# Mutating an antibody Fv against an Lrp/AsnC family regulator

The target was an Lrp/AsnC family transcriptional regulator, or possibly one domain of it, from a Candidatus Bathyarchaeota archaeon.

Target sequence (residues written without a prefix): MVIIYVLVVTEVGKENEIAKELSKIKGVTEAKTVYGEFDVVARIEAENLKEVDEIITTVRKVSGIIRTVTLISA

Starting Fv (heavy chain H: and light chain L:, each numbered sequentially): VH: QVQLVQSGAEVKKPGSSVKVSCKASGYTFTKYEINWVRQAPGQGLEWMGWIVPVNGLAYYNPKFKGRVTITADKSTSTAYMELSSLRSEDTAVYYCARFDDEEGLQYWGQGTTVTVSS VL: DIVMTQSPDSLAVSLGERATINCRSSQSDSKIILFQSLEWYQQKPGQPPKLLIYKAYTRASGVPDRFSGSGSGTDFTLTISSLQAEDVAVYYCFHGGGLPDTFGGGTKVEIK

Modelled complex:
Amino acid sequence: MVIIYVLVVTEVGKENEIAKELSKIKGVTEAKTVYGEFDVVARIEAENLKEVDEIITTVRKVSGIIRTVTLISA
Amino acid sequence: QVQLVQSGAEVKKPGSSVKVSCKASGYTFTKYEINWVRQAPGQGLEWMGWIVPVNGLAYYNPKFKGRVTITADKSTSTAYMELSSLRSEDTAVYYCARFDDEEGLQYWGQGTTVTVSS
Amino acid sequence: DIVMTQSPDSLAVSLGERATINCRSSQSDSKIILFQSLEWYQQKPGQPPKLLIYKAYTRASGVPDRFSGSGSGTDFTLTISSLQAEDVAVYYCFHGGGLPDTFGGGTKVEIK
Repeated sequence: MVIIYVLVVTEVGKENEIAKELSKIKGVTEAKTVYGEFDVVARIEAENLKEVDEIITTVRKVSGIIRTVTLISA
Repeated sequence: QVQLVQSGAEVKKPGSSVKVSCKASGYTFTKYEINWVRQAPGQGLEWMGWIVPVNGLAYYNPKFKGRVTITADKSTSTAYMELSSLRSEDTAVYYCARFDDEEGLQYWGQGTTVTVSS
Repeated sequence: DIVMTQSPDSLAVSLGERATINCRSSQSDSKIILFQSLEWYQQKPGQPPKLLIYKAYTRASGVPDRFSGSGSGTDFTLTISSLQAEDVAVYYCFHGGGLPDTFGGGTKVEIK
């Protein structure tokens, strides 16, 4: 099992919409709007690296995301 | 048509600072990040950092140890890279480039030559 | 920090023959290079880099189909199936996924 955190910068005003959309993706265990430099944080659980790539592909297709930063849990 | 136009060549003394500008046009400046990349003569590409102009969030290559500052001015659609405490090894061509989730660093500025000479 | 290691540093290939360039994450533990963030760039002297491949496998607009990307995990490959004279350049892999963003050291491709 691989645990991933994705930090997201969104277009202005799309933070809540994007958090809701990310929460619906299989493998995304949590997606929350946050205060600070990033707008949304998503937690992903996956069985292997191939599944991580598939989930991240789906995340990046969400409209209104400007940039993601992917962090692998130690 | 997306364009990134950089400021002109600079000749600097060691210990000084340089600030390179990158004027963006042909797209909504706040929807994309800008990356800065340099290349010393005969050397490879070296990523310096990126900025997301919508909120000013920037990330830096730790190699530069706080000598680089990247900023953006939304009102003029211009990104800036400032490098301080210049050394001769900072002599390079400095590029800005727009990052796109779908196409990566598709659009590049023309490059700005910075020469640091004693 | 992730270091992207390219091999070979330089490569001499006869016209019409295959050129193969490798890019590997130097990370020894749990760090992962996602194919979504892996790109290949071509650079000719005096010019900015030009995007060839993004998302590890997808050719950028206008890039000939002799260029292809492959690999996964920590190992990626750029292949030029039939080298042309205009393909003489330095090629760079790039990881833009925020771990941190970084270029490989480059591979110079020449005609043998």

All structures and outcomes below were predicted by computation, and none was checked by experiment.

## Mutant 1: H:K31H

With H:K31H, the complex was predicted to form about as readily as with the starting design. In CDR-H1, H:K31 had only grazed target residues E11 and I66, whereas the histidine rested against E11 in a target loop. That closer contact brought no clear benefit, so the starting design remained the current lead.

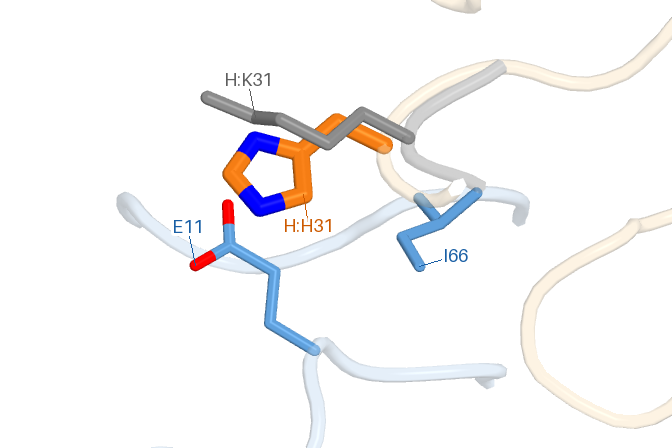
H:K31H beside target E11 and I66, with the old side chain in gray, the new one in orange and target residues in blue. Here and below, any dashes link polar atoms that lie close in one sampled model; the text counts only contacts that most of the models share.

## Mutant 2: L:F35V

L:F35V yielded a binder predicted to be tighter. The CDR-L1 phenylalanine had lain against D53 on a target helix, and the smaller valine hardly reached it. Reduced contact does not itself explain a gain, although a bulky ring may have been an awkward neighbor for the acidic side chain. This mutant became the current lead.

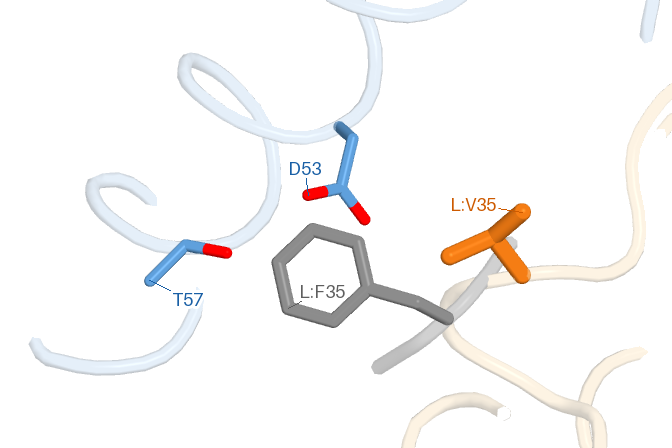
L:F35V with target D53 and T57.

## Mutant 3: H:V52M and L:V35G

Introduced into the current lead, H:V52M and L:V35G produced a loss in predicted binding. H:V52 in CDR-H2 had sat against I66, and L:V35 had brushed D53. The mutant could not be placed reliably on the target, leaving its contacts unknown. A longer methionine might have fitted poorly, or glycine might have loosened CDR-L1. Neither mutation was kept.

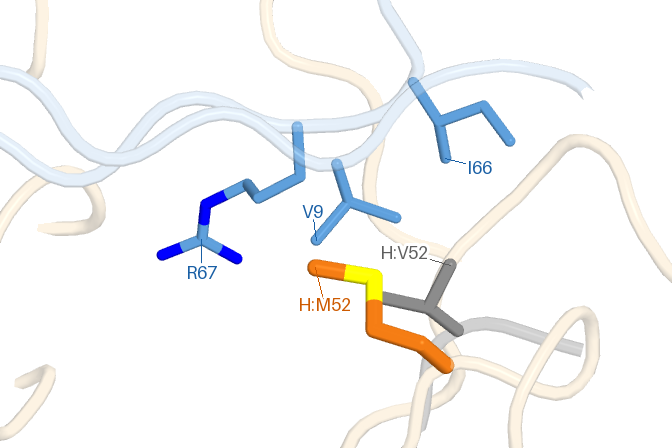
H:V52M with target V9, I66 and R67.

## Mutant 4: H:E33Q and L:Q36R

The mutant carrying H:E33Q and L:Q36R was modelled as a weaker binder than the current lead. H:E33 had formed a salt bridge with R67. L:Q36 had touched D53 and I56 and made hydrogen bonds with D53, T57 and R60.

No dependable arrangement emerged for the new complex. Glutamine removed the charge that paired with R67, while arginine added a positive charge at a site near R60, so either could have been responsible. The pair was dropped.

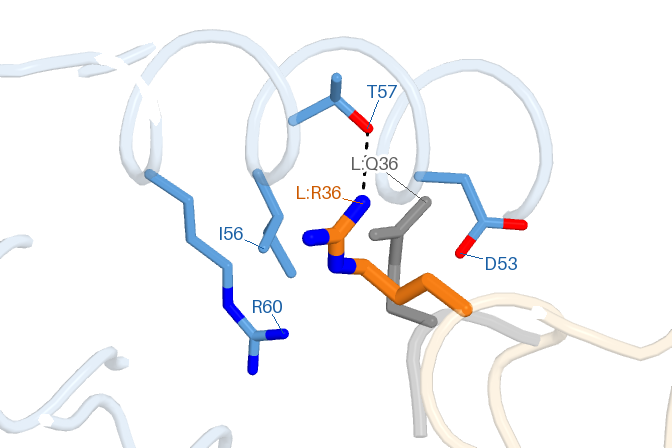
L:Q36R with target D53, I56, T57 and R60.

## Mutant 5: H:D101I

For H:D101I, the computed binding verdict was neutral. The CDR-H3 aspartate had made a salt bridge with R60 and hydrogen bonds with T68. Isoleucine instead nestled among R60, I65, R67 and T68, using its backbone to hydrogen-bond to R60. Elsewhere, L:G97 lost its backbone bond with T70. Nonpolar packing apparently made up for the missing polar contacts, and the current lead stayed unchanged.

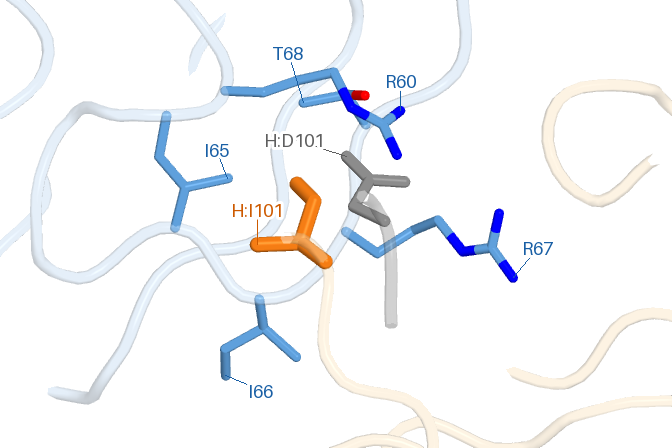
H:D101I with target R60, I65, R67 and T68.

## Mutant 6: H:F99R and L:D29S

After H:F99R and L:D29S, the complex was expected to form about as readily as before. H:F99 in CDR-H3 had leaned on R67, and its replacement brought a positive charge close to both R60 and R67. H:D101 also lost its packing against R60. Neither L:D29 nor the serine touched the target consistently. The contacts did not explain why the like charges were tolerated, and the mutations were not adopted.

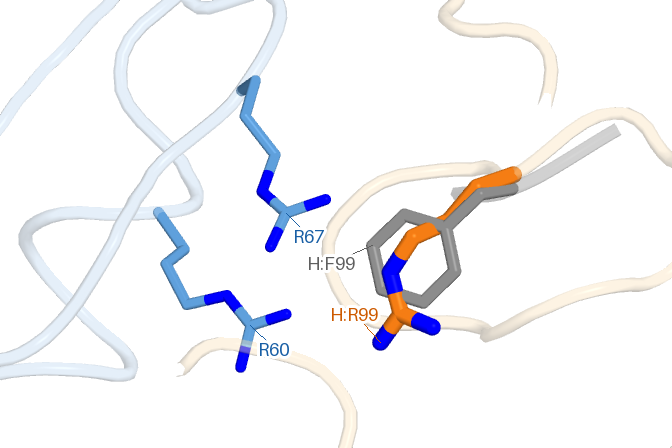
H:F99R with target R60 and R67.

## Mutant 7: H:V52I and L:G97E

Applied together, H:V52I and L:G97E yielded a tighter binder in the prediction. Where H:V52 had met I66, the larger isoleucine reached V9 and R67 on the target's strands. In CDR-L3, L:G97E exchanged a backbone hydrogen bond with T70 for one with R67. H:D101 gained a salt bridge to R67, while H:W50 lost its packing there.

Better filling of the strand surface and extra negative charge near the arginines were both plausible causes, but their effects could not be separated. Both mutations joined L:F35V in the current lead.

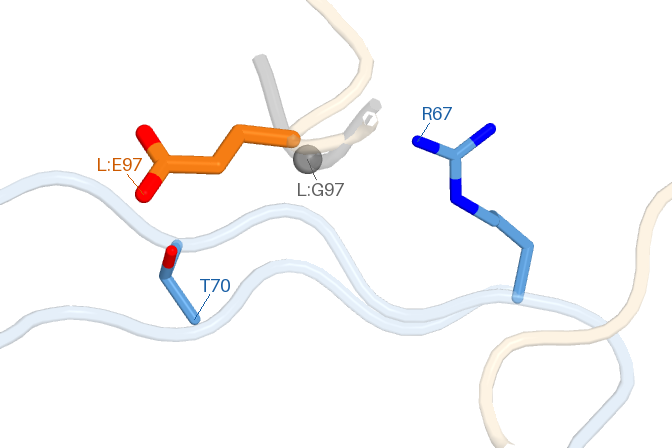
L:G97E with target R67 and T70.

## Mutant 8: H:F99W and L:Q36I

H:F99W and L:Q36I produced a large loss in predicted binding. Tryptophan lay against R67 as phenylalanine had. Isoleucine preserved the contacts of L:Q36 with D53 and I56 but could not supply its hydrogen bond to T57.

L:I32 also parted from L49, L:L34 parted from T70, and L:E97 lost its backbone bond to R67. This suggested a wider disturbance of the light chain's fit, which either mutation might have caused. Both were discarded.

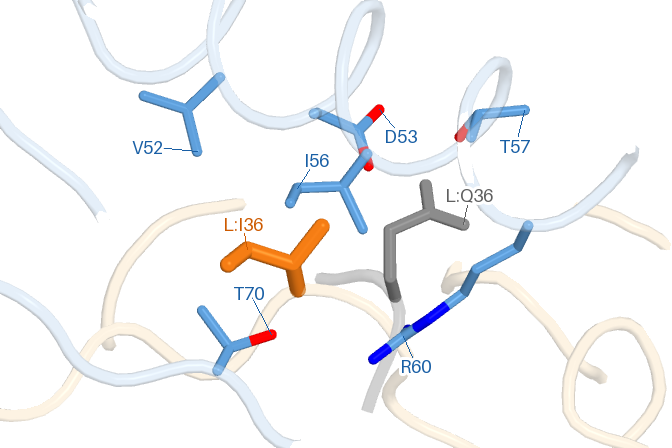
L:Q36I with target D53, I56, T57 and R60.

## Mutant 9: H:D101R

The predicted verdict on H:D101R was strongly unfavorable. In the current lead, the aspartate had formed salt bridges with R60 and R67 and hydrogen bonds with T68. Arginine gave these up, touching I65 and hydrogen-bonding to the backbones of R60, V62 and I65. L:E97 traded its bond with R67 for one with T68, and H:W50 returned to R67.

Since uncharged isoleucine had been tolerated here earlier, the likely problem was a long, positive side chain beside the target's arginines. The current lead was retained.

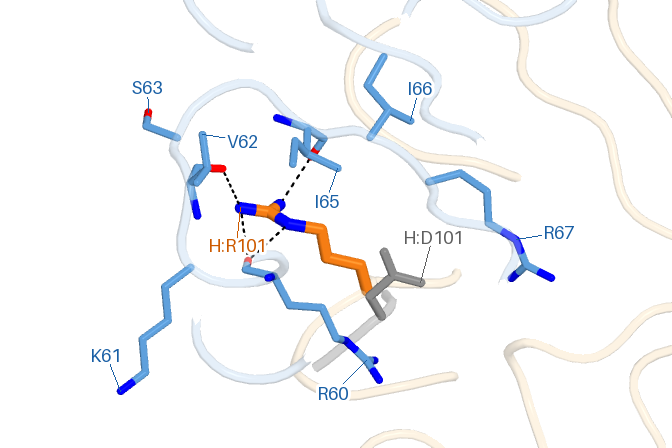
H:D101R with target R60, V62, I65 and R67.

## Mutant 10: H:L57K and L:E97L

With H:L57K and L:E97L, the complex was predicted to form far less readily. H:L57 in CDR-H2 had covered the loop residues E37 and F38. Lysine stayed against E37 and hydrogen-bonded to the backbones of G36 and E37, but lost F38. L:L97 touched T70 and paired with its backbone, replacing the glutamate's backbone bond to R67.

H:W50 and H:Y59 gained contacts, while H:K31 left E11 and H:I52 left R67. Losing nonpolar cover on F38, negative charge near R67, or both may have outweighed the new bonds. Neither mutation was carried forward.

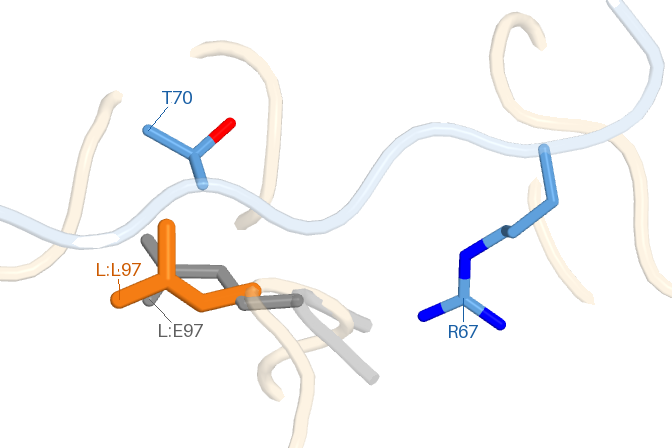
L:E97L with target R67 and T70.

## Mutant 11: H:F99R and L:V35G

Built from the current lead, the mutant with H:F99R and L:V35G was the weaker binder by prediction. Arginine replaced aromatic packing on R67 with a nearby like charge. L:V35 by now sat against D53, which glycine scarcely reached. H:D101 lost its packing on R60 and L:E97 its bond to R67, although H:E102 and L:Q36 gained contacts.

L:V35G had now appeared in two losing pairs, whereas H:F99R had once been tolerated. That cast suspicion on glycine without proving the case, because the lead had changed in between. The pair was set aside.

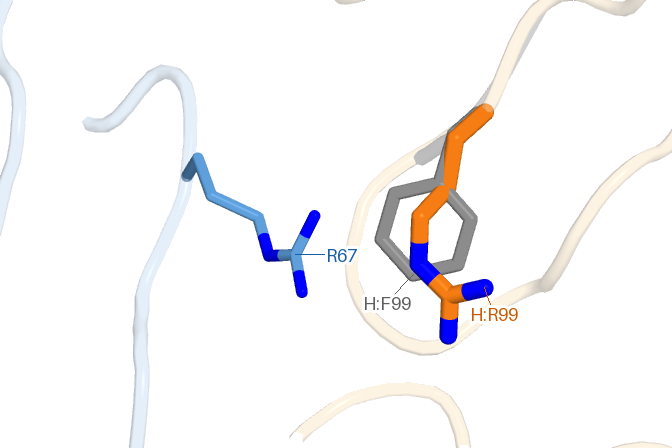
H:F99R with target R67.

## Mutant 12: H:L57V and H:D101L

For H:L57V with H:D101L, the computed verdict was unfavorable. The shorter valine held E37 but no longer reached F38. H:L101 contacted R60, I65, R67 and T68 without the aspartate's polar bonds or the backbone bond to R60 seen with isoleucine.

CDR-H2 gained packing elsewhere, but L:G96 and L:E97 both lost backbone bonds to R67. Those losses or the uncovered F38 could have accounted for the result. The current lead stood.

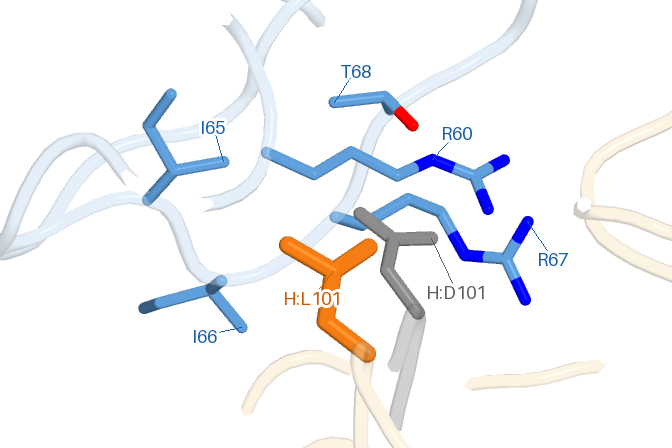
H:D101L with target R60, I65, R67 and T68.

## Mutant 13: H:D101I and L:Q36F

Once the binder carried H:D101I and L:Q36F, its complex was predicted to form far more readily. Isoleucine again traded the aspartate's salt bridges and hydrogen bonds for packing among R60, I65, R67 and T68, plus a backbone bond to R60. L:F36 gave up the glutamine's bond to T57, settled against I56 and R60, and bonded to D53 through its backbone.

H:W50 gained contact with R67 and H:I52 with I66. L:L34 moved from T70 and I72 to D53, and H:E33 lost its packing on R67.

H:D101I alone had been neutral in an earlier lead, so the gain may have come from the aromatic ring or from cooperation among the mutations. Both entered the current lead.

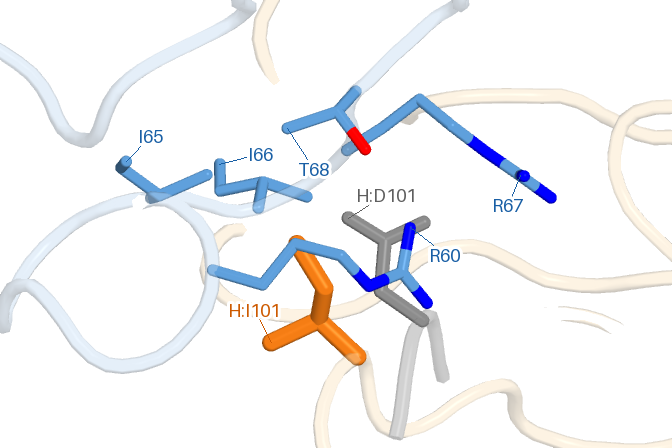
H:D101I with target R60, I65, I66, R67 and T68.

## Mutant 14: H:K31H

Applied to the new lead, H:K31H yielded a binder predicted to be about equivalent. Lysine already rested on E11, and histidine kept that contact while adding a hydrogen bond. The bond may have been worth little in competition with water. The mutation was not kept.

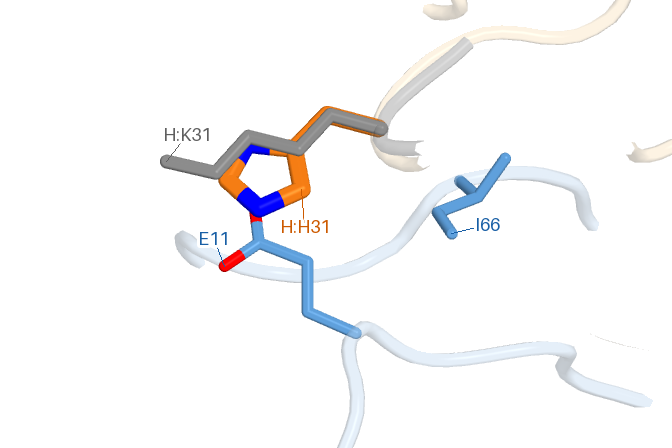
H:K31H with target E11 and I66.

## Mutant 15: H:K31H and L:L99F

Together, H:K31H and L:L99F produced no clear net change in predicted binding. Histidine met E11 as lysine had, and in CDR-L3 phenylalanine took over leucine's contact with the strand residue V69. Each side chain kept the same partner, consistent with the flat result, and the current lead was unchanged.

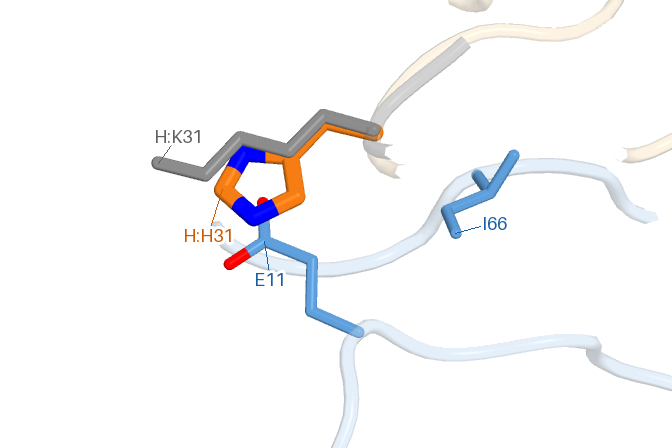
H:K31H near target E11 and I66.

## The best design

Mutant 13 was the best overall, with predicted binding far better than that of the starting Fv and a confidently modelled interface. It carried H:V52I, H:D101I, L:F35V, L:Q36F and L:G97E.

Final sequence: VH: QVQLVQSGAEVKKPGSSVKVSCKASGYTFTKYEINWVRQAPGQGLEWMGWIIPVNGLAYYNPKFKGRVTITADKSTSTAYMELSSLRSEDTAVYYCARFDIEEGLQYWGQGTTVTVSS VL: DIVMTQSPDSLAVSLGERATINCRSSQSDSKIILVFSLEWYQQKPGQPPKLLIYKAYTRASGVPDRFSGSGSGTDFTLTISSLQAEDVAVYYCFHGEGLPDTFGGGTKVEIK

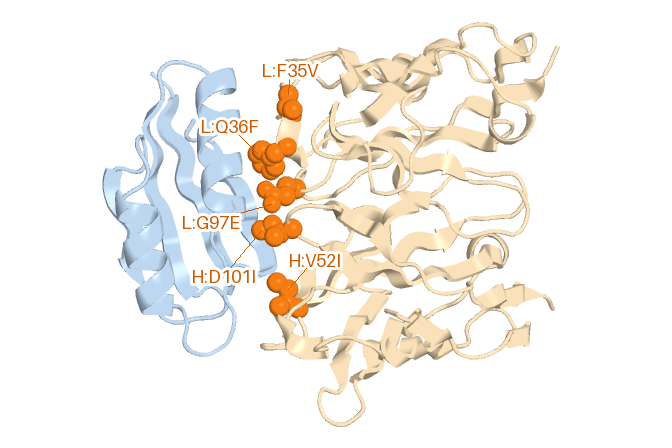
The whole final complex, with the target in pale blue, the binder in pale orange and side chains that differ from the start as orange spheres.

## What this target wants from a binder

The predictions favored surrounding R60 and R67 with both acidic and nonpolar side chains. In the final model, H:E33 formed a salt bridge with R67, while L:E97 paired with both arginines and hydrogen-bonded to T68 and T70. The aromatic H:W50 and H:F99 and the branched H:I52 and H:I101 enclosed R67, with the isoleucines also covering V9, I65 and I66.

Along the target helix, they favored a hydrophobic CDR-L1: L:I32 and L:L34 against L49, a compact L:V35 at D53, and an aromatic L:F36 against I56 and R60. Leucine remained the preferred residue at H:57, where it reached F38. H:31 accepted lysine or histidine, and L:99 leucine or phenylalanine.

The clearest thing to avoid was arginine at H:101, which caused a large predicted loss on its own. Evidence from paired mutations was less certain, but it argued against glycine at L:35, arginine or isoleucine at L:36, methionine at H:52, tryptophan at H:99, removing the charge of H:E33 or L:E97, and replacements of H:L57 that gave up contact with F38.